Side-chain replacements in a nanobody designed against an antibiotic biosynthesis monooxygenase

The target is a bacterial antibiotic biosynthesis monooxygenase.

Target sequence: MIVEIAELRVDPARHEEFGQALTQAVADVLSKAGGYRGHSILACMETPGRYVLQVNWETLEDHTVGFRESPAFAQWRAIIGPYFAQAPHVEHFVVKDARAN

Starting nanobody, numbered sequentially along the chain: QVQLQESGGGLVQAGGSLRLSCAVSGITVSTSYMYWYRQAPGKQRELVAIITKRGNAFYADSAKGRFTISRDNTKNTVYLQMDNLKPEDTAVYYCNADDDKRDYWGQGTQVTVSS

Structure prediction before any mutation:
Amino acid sequence: MIVEIAELRVDPARHEEFGQALTQAVADVLSKAGGYRGHSILACMETPGRYVLQVNWETLEDHTVGFRESPAFAQWRAIIGPYFAQAPHVEHFVVKDARAN
Amino acid sequence: QVQLQESGGGLVQAGGSLRLSCAVSGITVSTSYMYWYRQAPGKQRELVAIITKRGNAFYADSAKGRFTISRDNTKNTVYLQMDNLKPEDTAVYYCNADDDKRDYWGQGTQVTVSS
Repeated sequence: MIVEIAELRVDPARHEEFGQALTQAVADVLSKAGGYRGHSILACMETPGRYVLQVNWETLEDHTVGFRESPAFAQWRAIIGPYFAQAPHVEHFVVKDARAN
Repeated sequence: QVQLQESGGGLVQAGGSLRLSCAVSGITVSTSYMYWYRQAPGKQRELVAIITKRGNAFYADSAKGRFTISRDNTKNTVYLQMDNLKPEDTAVYYCNADDDKRDYWGQGTQVTVSS
């Protein structure tokens, strides 16, 4: 299992609209992708219009090939792509430690 | 510096065809996701077509069967062939690239379809 971390930057004046669009895109598209294992949408408290999307994937290739080479990726970009004010910054991580409370 | 330069827009009669080009420098089209978007006056920008790194093409419903995205890796150029054009296709068309790190936009090319 790996974690995708995506930093998304949108116009601060549209941040609430984007937050709704991102929530919808996850519900309708991302959550149905093969290898999807959960997500978090984080809105930065200090910087309106800065978001972090955290996605758990079973494998790296479930994201980079399975999702990004599929029609689902087109649906995803159609919903959220129009909002981007800056290029998204995306990296993938292996979990070293985690704890539920 | 990454640059995306659209060309091939213009005025065309309904039912006609245009081929848009996006000349790319600073990144490689074959290792990027390449997109065409369009924006009509007073409307939100909408996705038209994607070509993925592996060369898979996907289209918005409004473009299916009429538009074809393609690329020429030796010229580092992406194309949008637009056939059977309709007045509702009138918009500024934008080339967009995603190289997994950054999202780059061209300045757009105007397409006007007259009845």

Nothing here is measured in a laboratory: all structures are computed, and each effect is judged from the modelled interface.

Round 1. Y33->W, in the nanobody's CDR1, is predicted to be harmless, with no clear gain. The tyrosine rests against R68 and F73 of the target. Tryptophan keeps these contacts and adds a hydrogen bond to the R68 backbone, so either aromatic ring appears to suit the site. The starting sequence remains the working design.

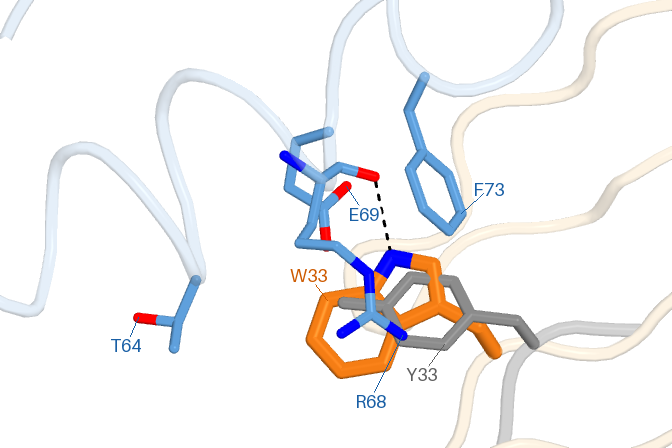
Y33->W near target T64, R68, E69 and F73, with the old side chain in gray, the new one in orange and target residues in blue. Dashes in these pictures mark polar contacts in a single prediction; the description keeps to bonds found in a majority of the models.

Round 2. With I50->F in CDR2, the nanobody is expected to be a much weaker binder. The isoleucine lies against A74 in a target helix, whereas the phenylalanine variant cannot be placed reliably on the target. Alanine allows a close approach, and there may be no room for a rigid ring. I50 stays.

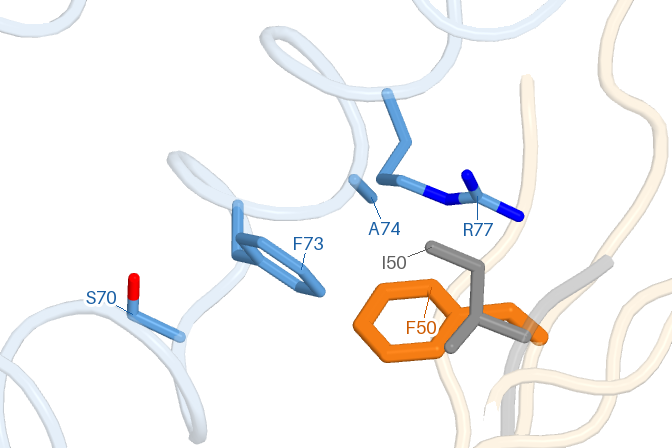
I50->F with target S70, F73, A74 and R77.

Round 3. D100->L, in CDR3, is predicted to be helpful. The aspartate's salt bridge with target R68 gives way to leucine lying against the same residue, and nanobody Y33 gains a hydrogen bond to target E69. Arginine offers a hydrocarbon stem as well as a charged tip, and covering the stem may be worth more here than pairing with the charge. L100 enters the working design.

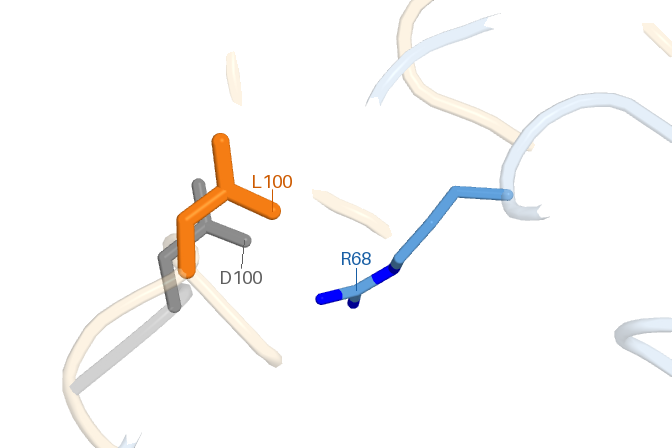
D100->L beside target R68.

Round 4. N56->V is predicted to be very harmful. This CDR2 asparagine donates a hydrogen bond to target E69, and with valine the complex has no dependable arrangement. A nonpolar side chain cannot supply that bond and probably leaves the carboxylate less well satisfied. The working design is unchanged.

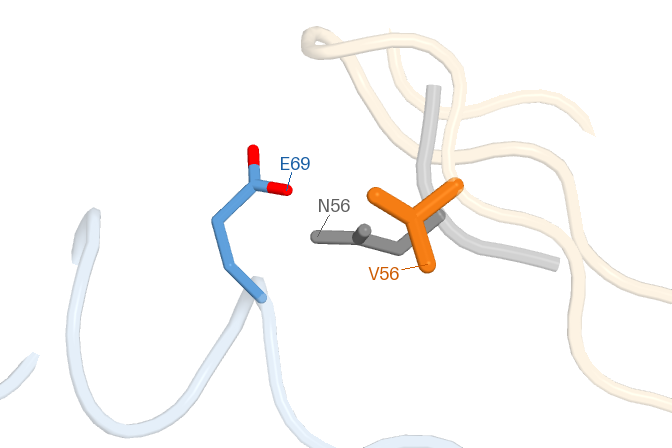
N56->V next to target E69.

Round 5. For K101->R in CDR3, the prediction is a harmless exchange with no benefit. The lysine only grazes target P88, H89 and V90, where a loop runs into a strand. Arginine brushes these and E91 just as lightly. Keeping the charge at a loosely engaged position seems to change little, and K101 is retained.

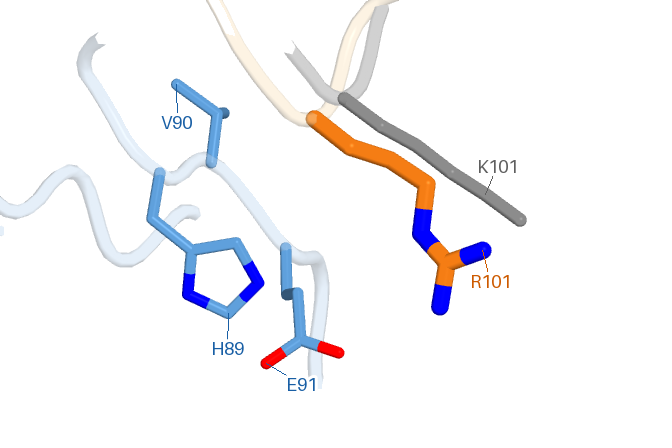
K101->R alongside target H89, V90 and E91.

Round 6. D98->G, also in CDR3, is expected to give a far weaker binder. In the working design this aspartate forms salt bridges with target R68 and R77, while the glycine variant finds no well-defined position. Glycine removes the charge linking these arginines and may also loosen the loop. D98 is kept.

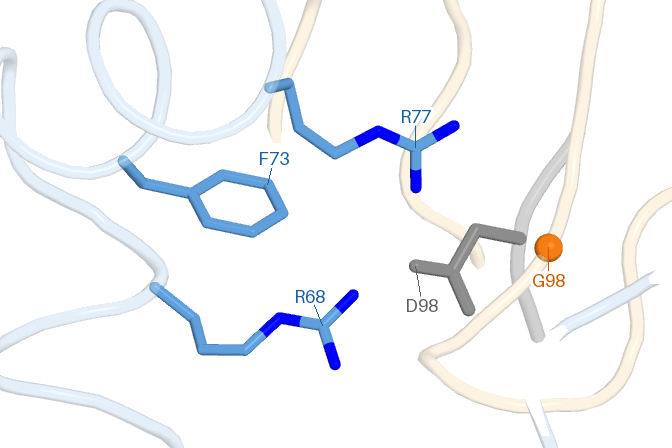
D98->G, with the variant laid onto the earlier design's pose beside target R68, F73 and R77.

Round 7. N96->K is predicted to be harmful. The asparagine, at the base of CDR3, hydrogen-bonds to target R77, and with lysine the binding mode becomes uncertain. A likely cause is that a side chain able to accept a bond from arginine is exchanged for a longer one that repels it. The replacement is dropped.

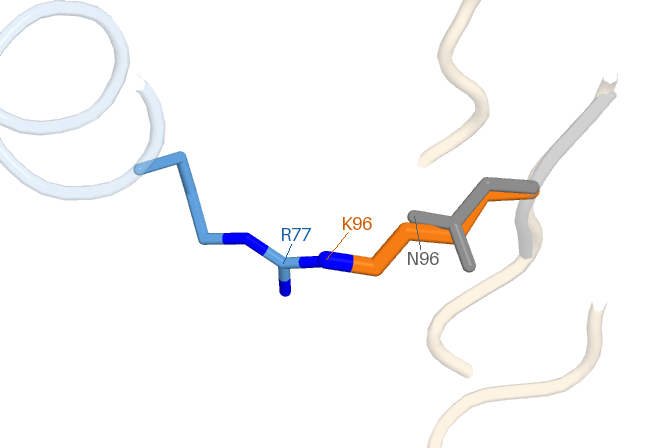
N96->K near target R77, with the variant superimposed on the earlier design's pose.

Round 8. A weaker binder is expected from F58->I in CDR2. The phenylalanine spreads across target E69, S70, P71 and A74, around a short link between helices. The isoleucine variant yields no trustworthy complex. It remains hydrophobic, but a branched chain probably cannot cover this stretch as a flat ring does. F58 stays.

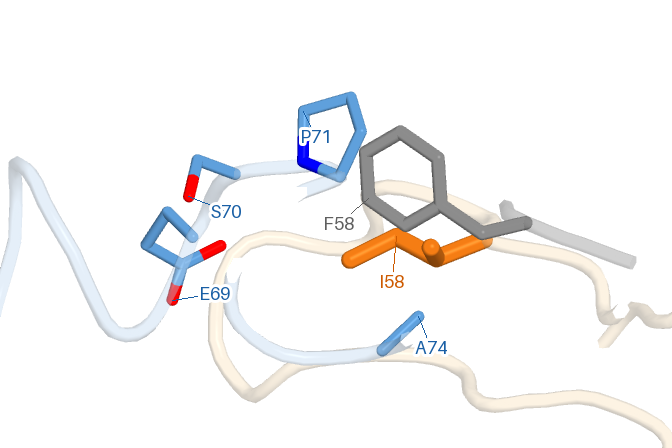
F58->I with target E69, S70, P71 and A74.

Round 9. N56->I is predicted to be harmful. Like valine, isoleucine has no group to take over the CDR2 asparagine's hydrogen bond to target E69, and the placement of the nanobody is again unresolved. Extra hydrocarbon does not appear to make up for the polar contact, so the working design keeps N56.

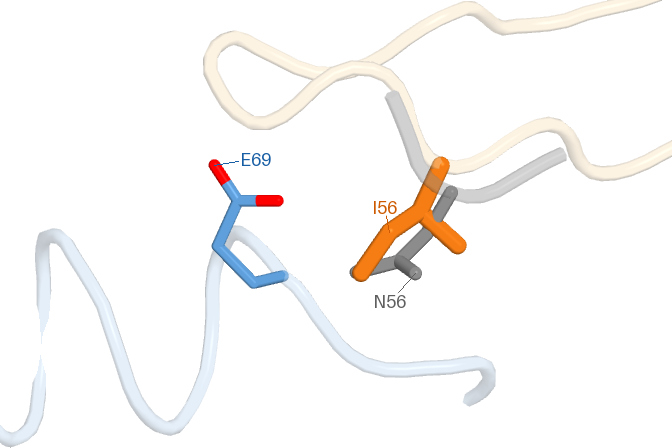
N56->I beside target E69.

Round 10. R54->W, in CDR2, is expected to make the nanobody a much weaker binder. The arginine lies along target V65 and E69, and its backbone hydrogen-bonds to E69. No credible complex emerges with tryptophan. A backbone bond needs no particular side chain, so the bulky indole may instead disturb how the loop sits on the helix. R54 is retained.

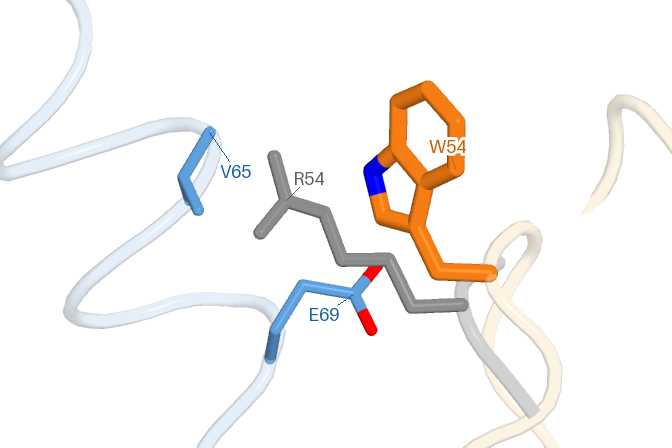
R54->W with target V65 and E69.

Round 11. I50->V is predicted to be harmful. Valine still touches target A74, as isoleucine does, so the contacts alone do not explain the loss. Taken with round 2, the result suggests a closely fitted space beside CDR2 that valine underfills and phenylalanine overfills. Isoleucine remains in the working design.

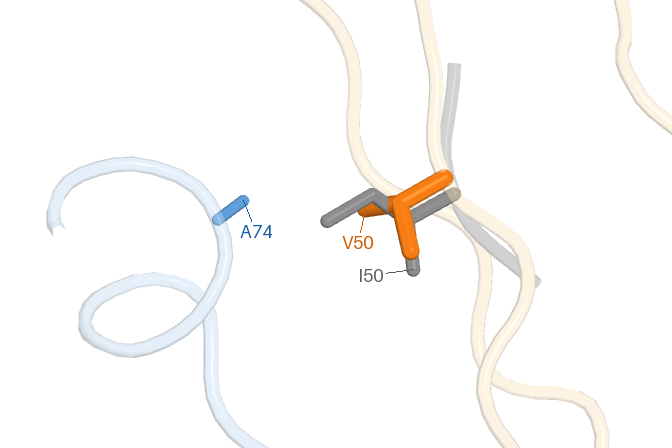
I50->V against target A74.

Round 12. The prediction for N56->L is that it is very harmful. Leucine is close to asparagine in size and shape but cannot hydrogen-bond to target E69, and the modelled nanobody has no settled position. Valine, isoleucine and leucine all fare worse at this CDR2 site, which points to a need for the polar group. N56 stays.

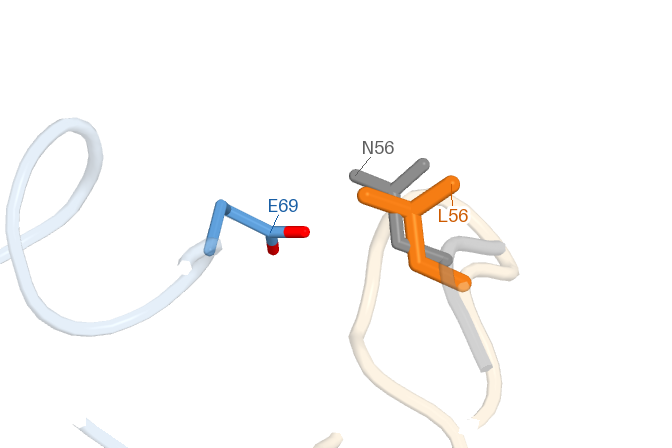
N56->L near target E69.

Round 13. With A57->I in CDR2, a stronger binder is expected. Neither alanine nor isoleucine makes a lasting contact with the target. Elsewhere, nanobody framework residue Y37 gains a hydrogen bond to the backbone of target R77 and a contact with P82. The benefit seems indirect, perhaps a change in how the nanobody is seated, and the contacts do not reveal its cause. I57 joins the working design.

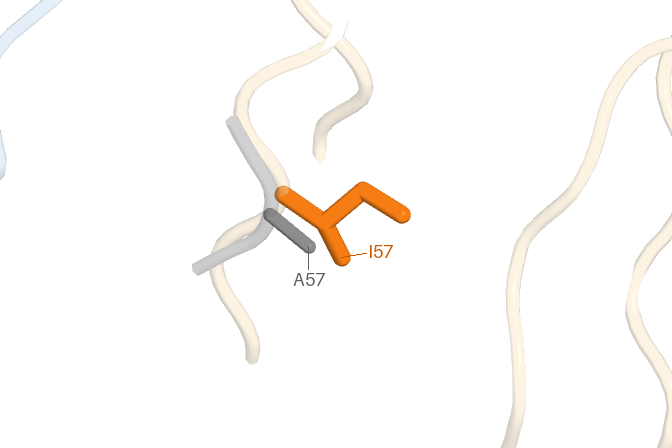
A57->I, with no target residue close enough to be drawn.

Round 14. T52->R is predicted to be very harmful. This CDR2 threonine both rests on target E69 and hydrogen-bonds to it, whereas the arginine variant cannot be positioned with confidence. Although arginine complements glutamate in charge, it is probably too long for a site where a short hydroxyl side chain already reaches. It is not adopted.

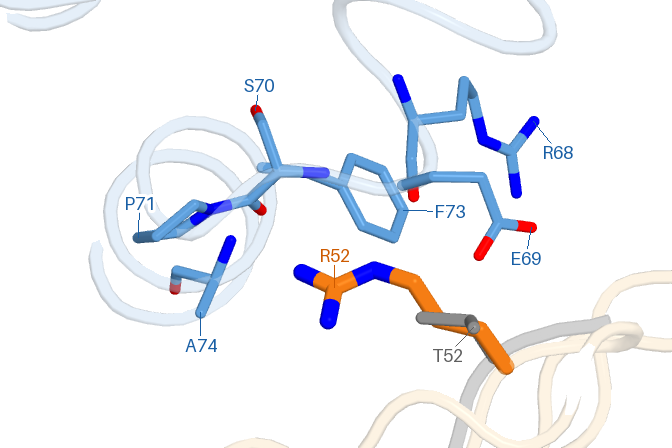
T52->R, with the variant laid onto the earlier design's pose near target R68, E69, F73 and A74.

Round 15. Y35->L, in CDR1, is predicted to be helpful. Tyrosine contacts target F73 and R77, and leucine keeps only R77. Nanobody I50 now reaches F73, while in the framework L47 reaches target A74 and Q44 hydrogen-bonds to target R14. Nanobody Y33 loses its hydrogen bond and contact with E69, and Y37 its contact with P82. The smaller side chain may let its hydrophobic neighbors settle closer to the helix. L35 is carried forward.

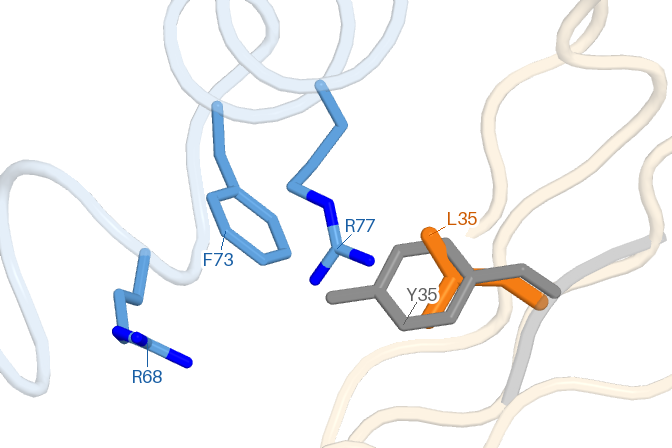
Y35->L with target R68, F73 and R77.

Round 16. L100->Y in CDR3 is expected to produce a weaker binder. In the current working design, leucine nestles among target T64, R68 and H92. Tyrosine keeps R68 and H92 but loses T64. The neighboring nanobody residue K101, by now engaged with the target strand, loses its contacts with H89 and E91, including a salt bridge to E91. The larger ring may displace this part of the loop, and L100 stays.

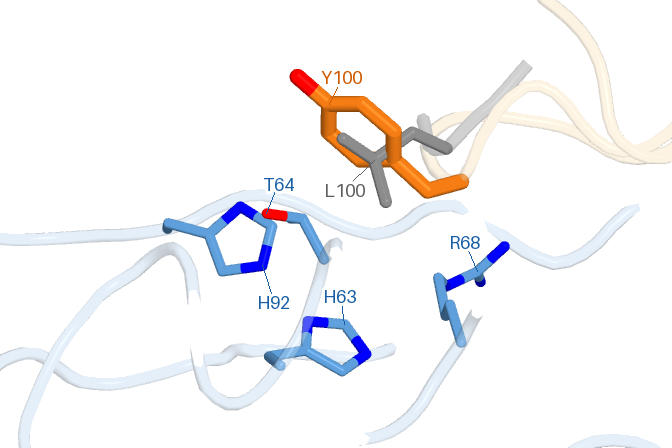
L100->Y among target H63, T64, R68 and H92.

Round 17. Y33->W, now made in a design carrying Y35->L + A57->I + D100->L, is predicted to be helpful. The CDR1 tyrosine's hydrogen bond to the backbone of target T64 is exchanged for one from tryptophan to the R68 backbone, and contact with R68 and F73 persists. Tryptophan makes the same contacts as in round 1, so the gain presumably depends on the intervening replacements, though none is singled out. W33 enters the working design.

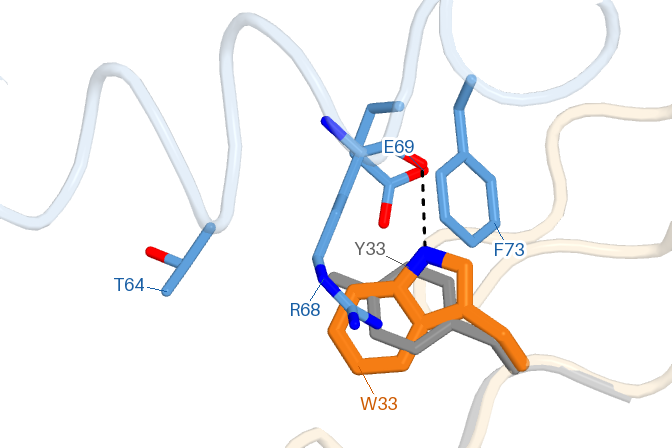
Y33->W with target T64, R68, E69 and F73.

Round 18. R54->Y is predicted to be harmless but no improvement. Tyrosine preserves the CDR2 arginine's contacts with target V65 and E69 and the backbone hydrogen bond, and nanobody W33 gains a hydrogen bond to E69. Neither a positive charge nor the absence of a ring seems essential here. The loss with tryptophan may reflect its greater bulk, although it was tried in an earlier design. R54 is kept.

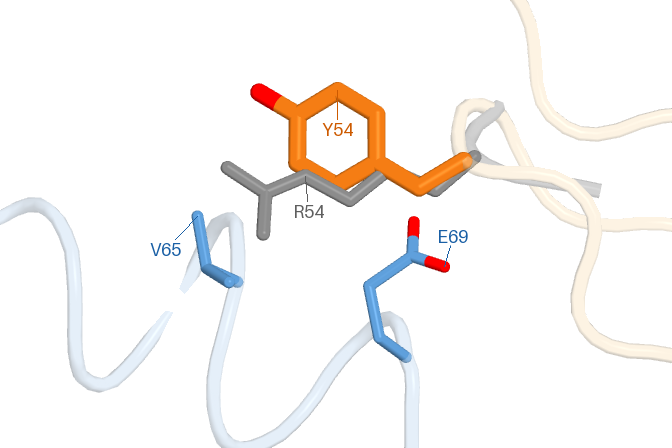
R54->Y beside target V65 and E69.

The best design overall is that of round 17, carrying Y33->W + Y35->L + A57->I + D100->L. Its interface is modelled with confidence, and it is expected to be a much stronger binder than the starting nanobody.

Final sequence: QVQLQESGGGLVQAGGSLRLSCAVSGITVSTSWMLWYRQAPGKQRELVAIITKRGNIFYADSAKGRFTISRDNTKNTVYLQMDNLKPEDTAVYYCNADDLKRDYWGQGTQVTVSS

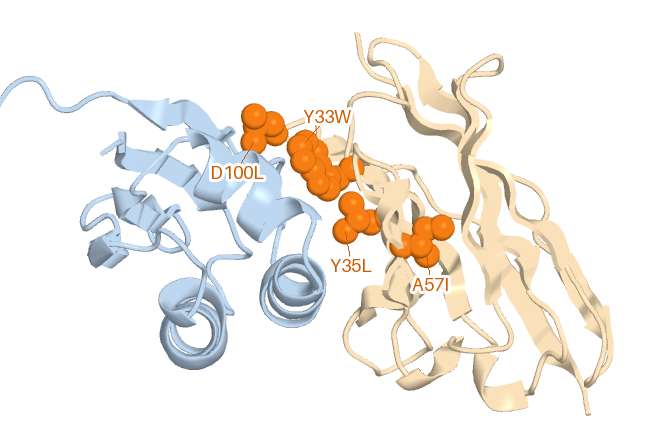
The whole final complex, with the target in pale blue, the nanobody in pale orange and side chains that differ from the start as orange spheres.

Against this target, the predictions favor short polar side chains around the charged helical residues R68, E69 and R77. Nanobody T52 and N56 hydrogen-bond to E69, D98 pairs with R68 and R77, and N96 hydrogen-bonds to R77. In the final model, nanobody Y37 and D103 also engage R77, and K101 meets the target strand through a backbone bond to V90 and a salt bridge with E91, though none of these contacts is tested by removal.

Around this polar network, the predictions favor hydrophobic side chains of closely matched size. On the nanobody these are tryptophan at 33 against target R68 and F73, leucine at 35 against R77, isoleucine at 50 over F73 and A74, phenylalanine at 58 across the stretch from E69 to A74, and leucine at 100 among T64, R68 and H92. Isoleucine is preferred to alanine at 57 without steadily touching the target, and position 54 accepts arginine or tyrosine.

The changes to avoid, on these predictions, are aliphatic side chains at nanobody position 56, glycine at 98, long cationic residues at 52 or 96, tryptophan at 54, isoleucine at 58, tyrosine at 100, and either phenylalanine or valine at 50.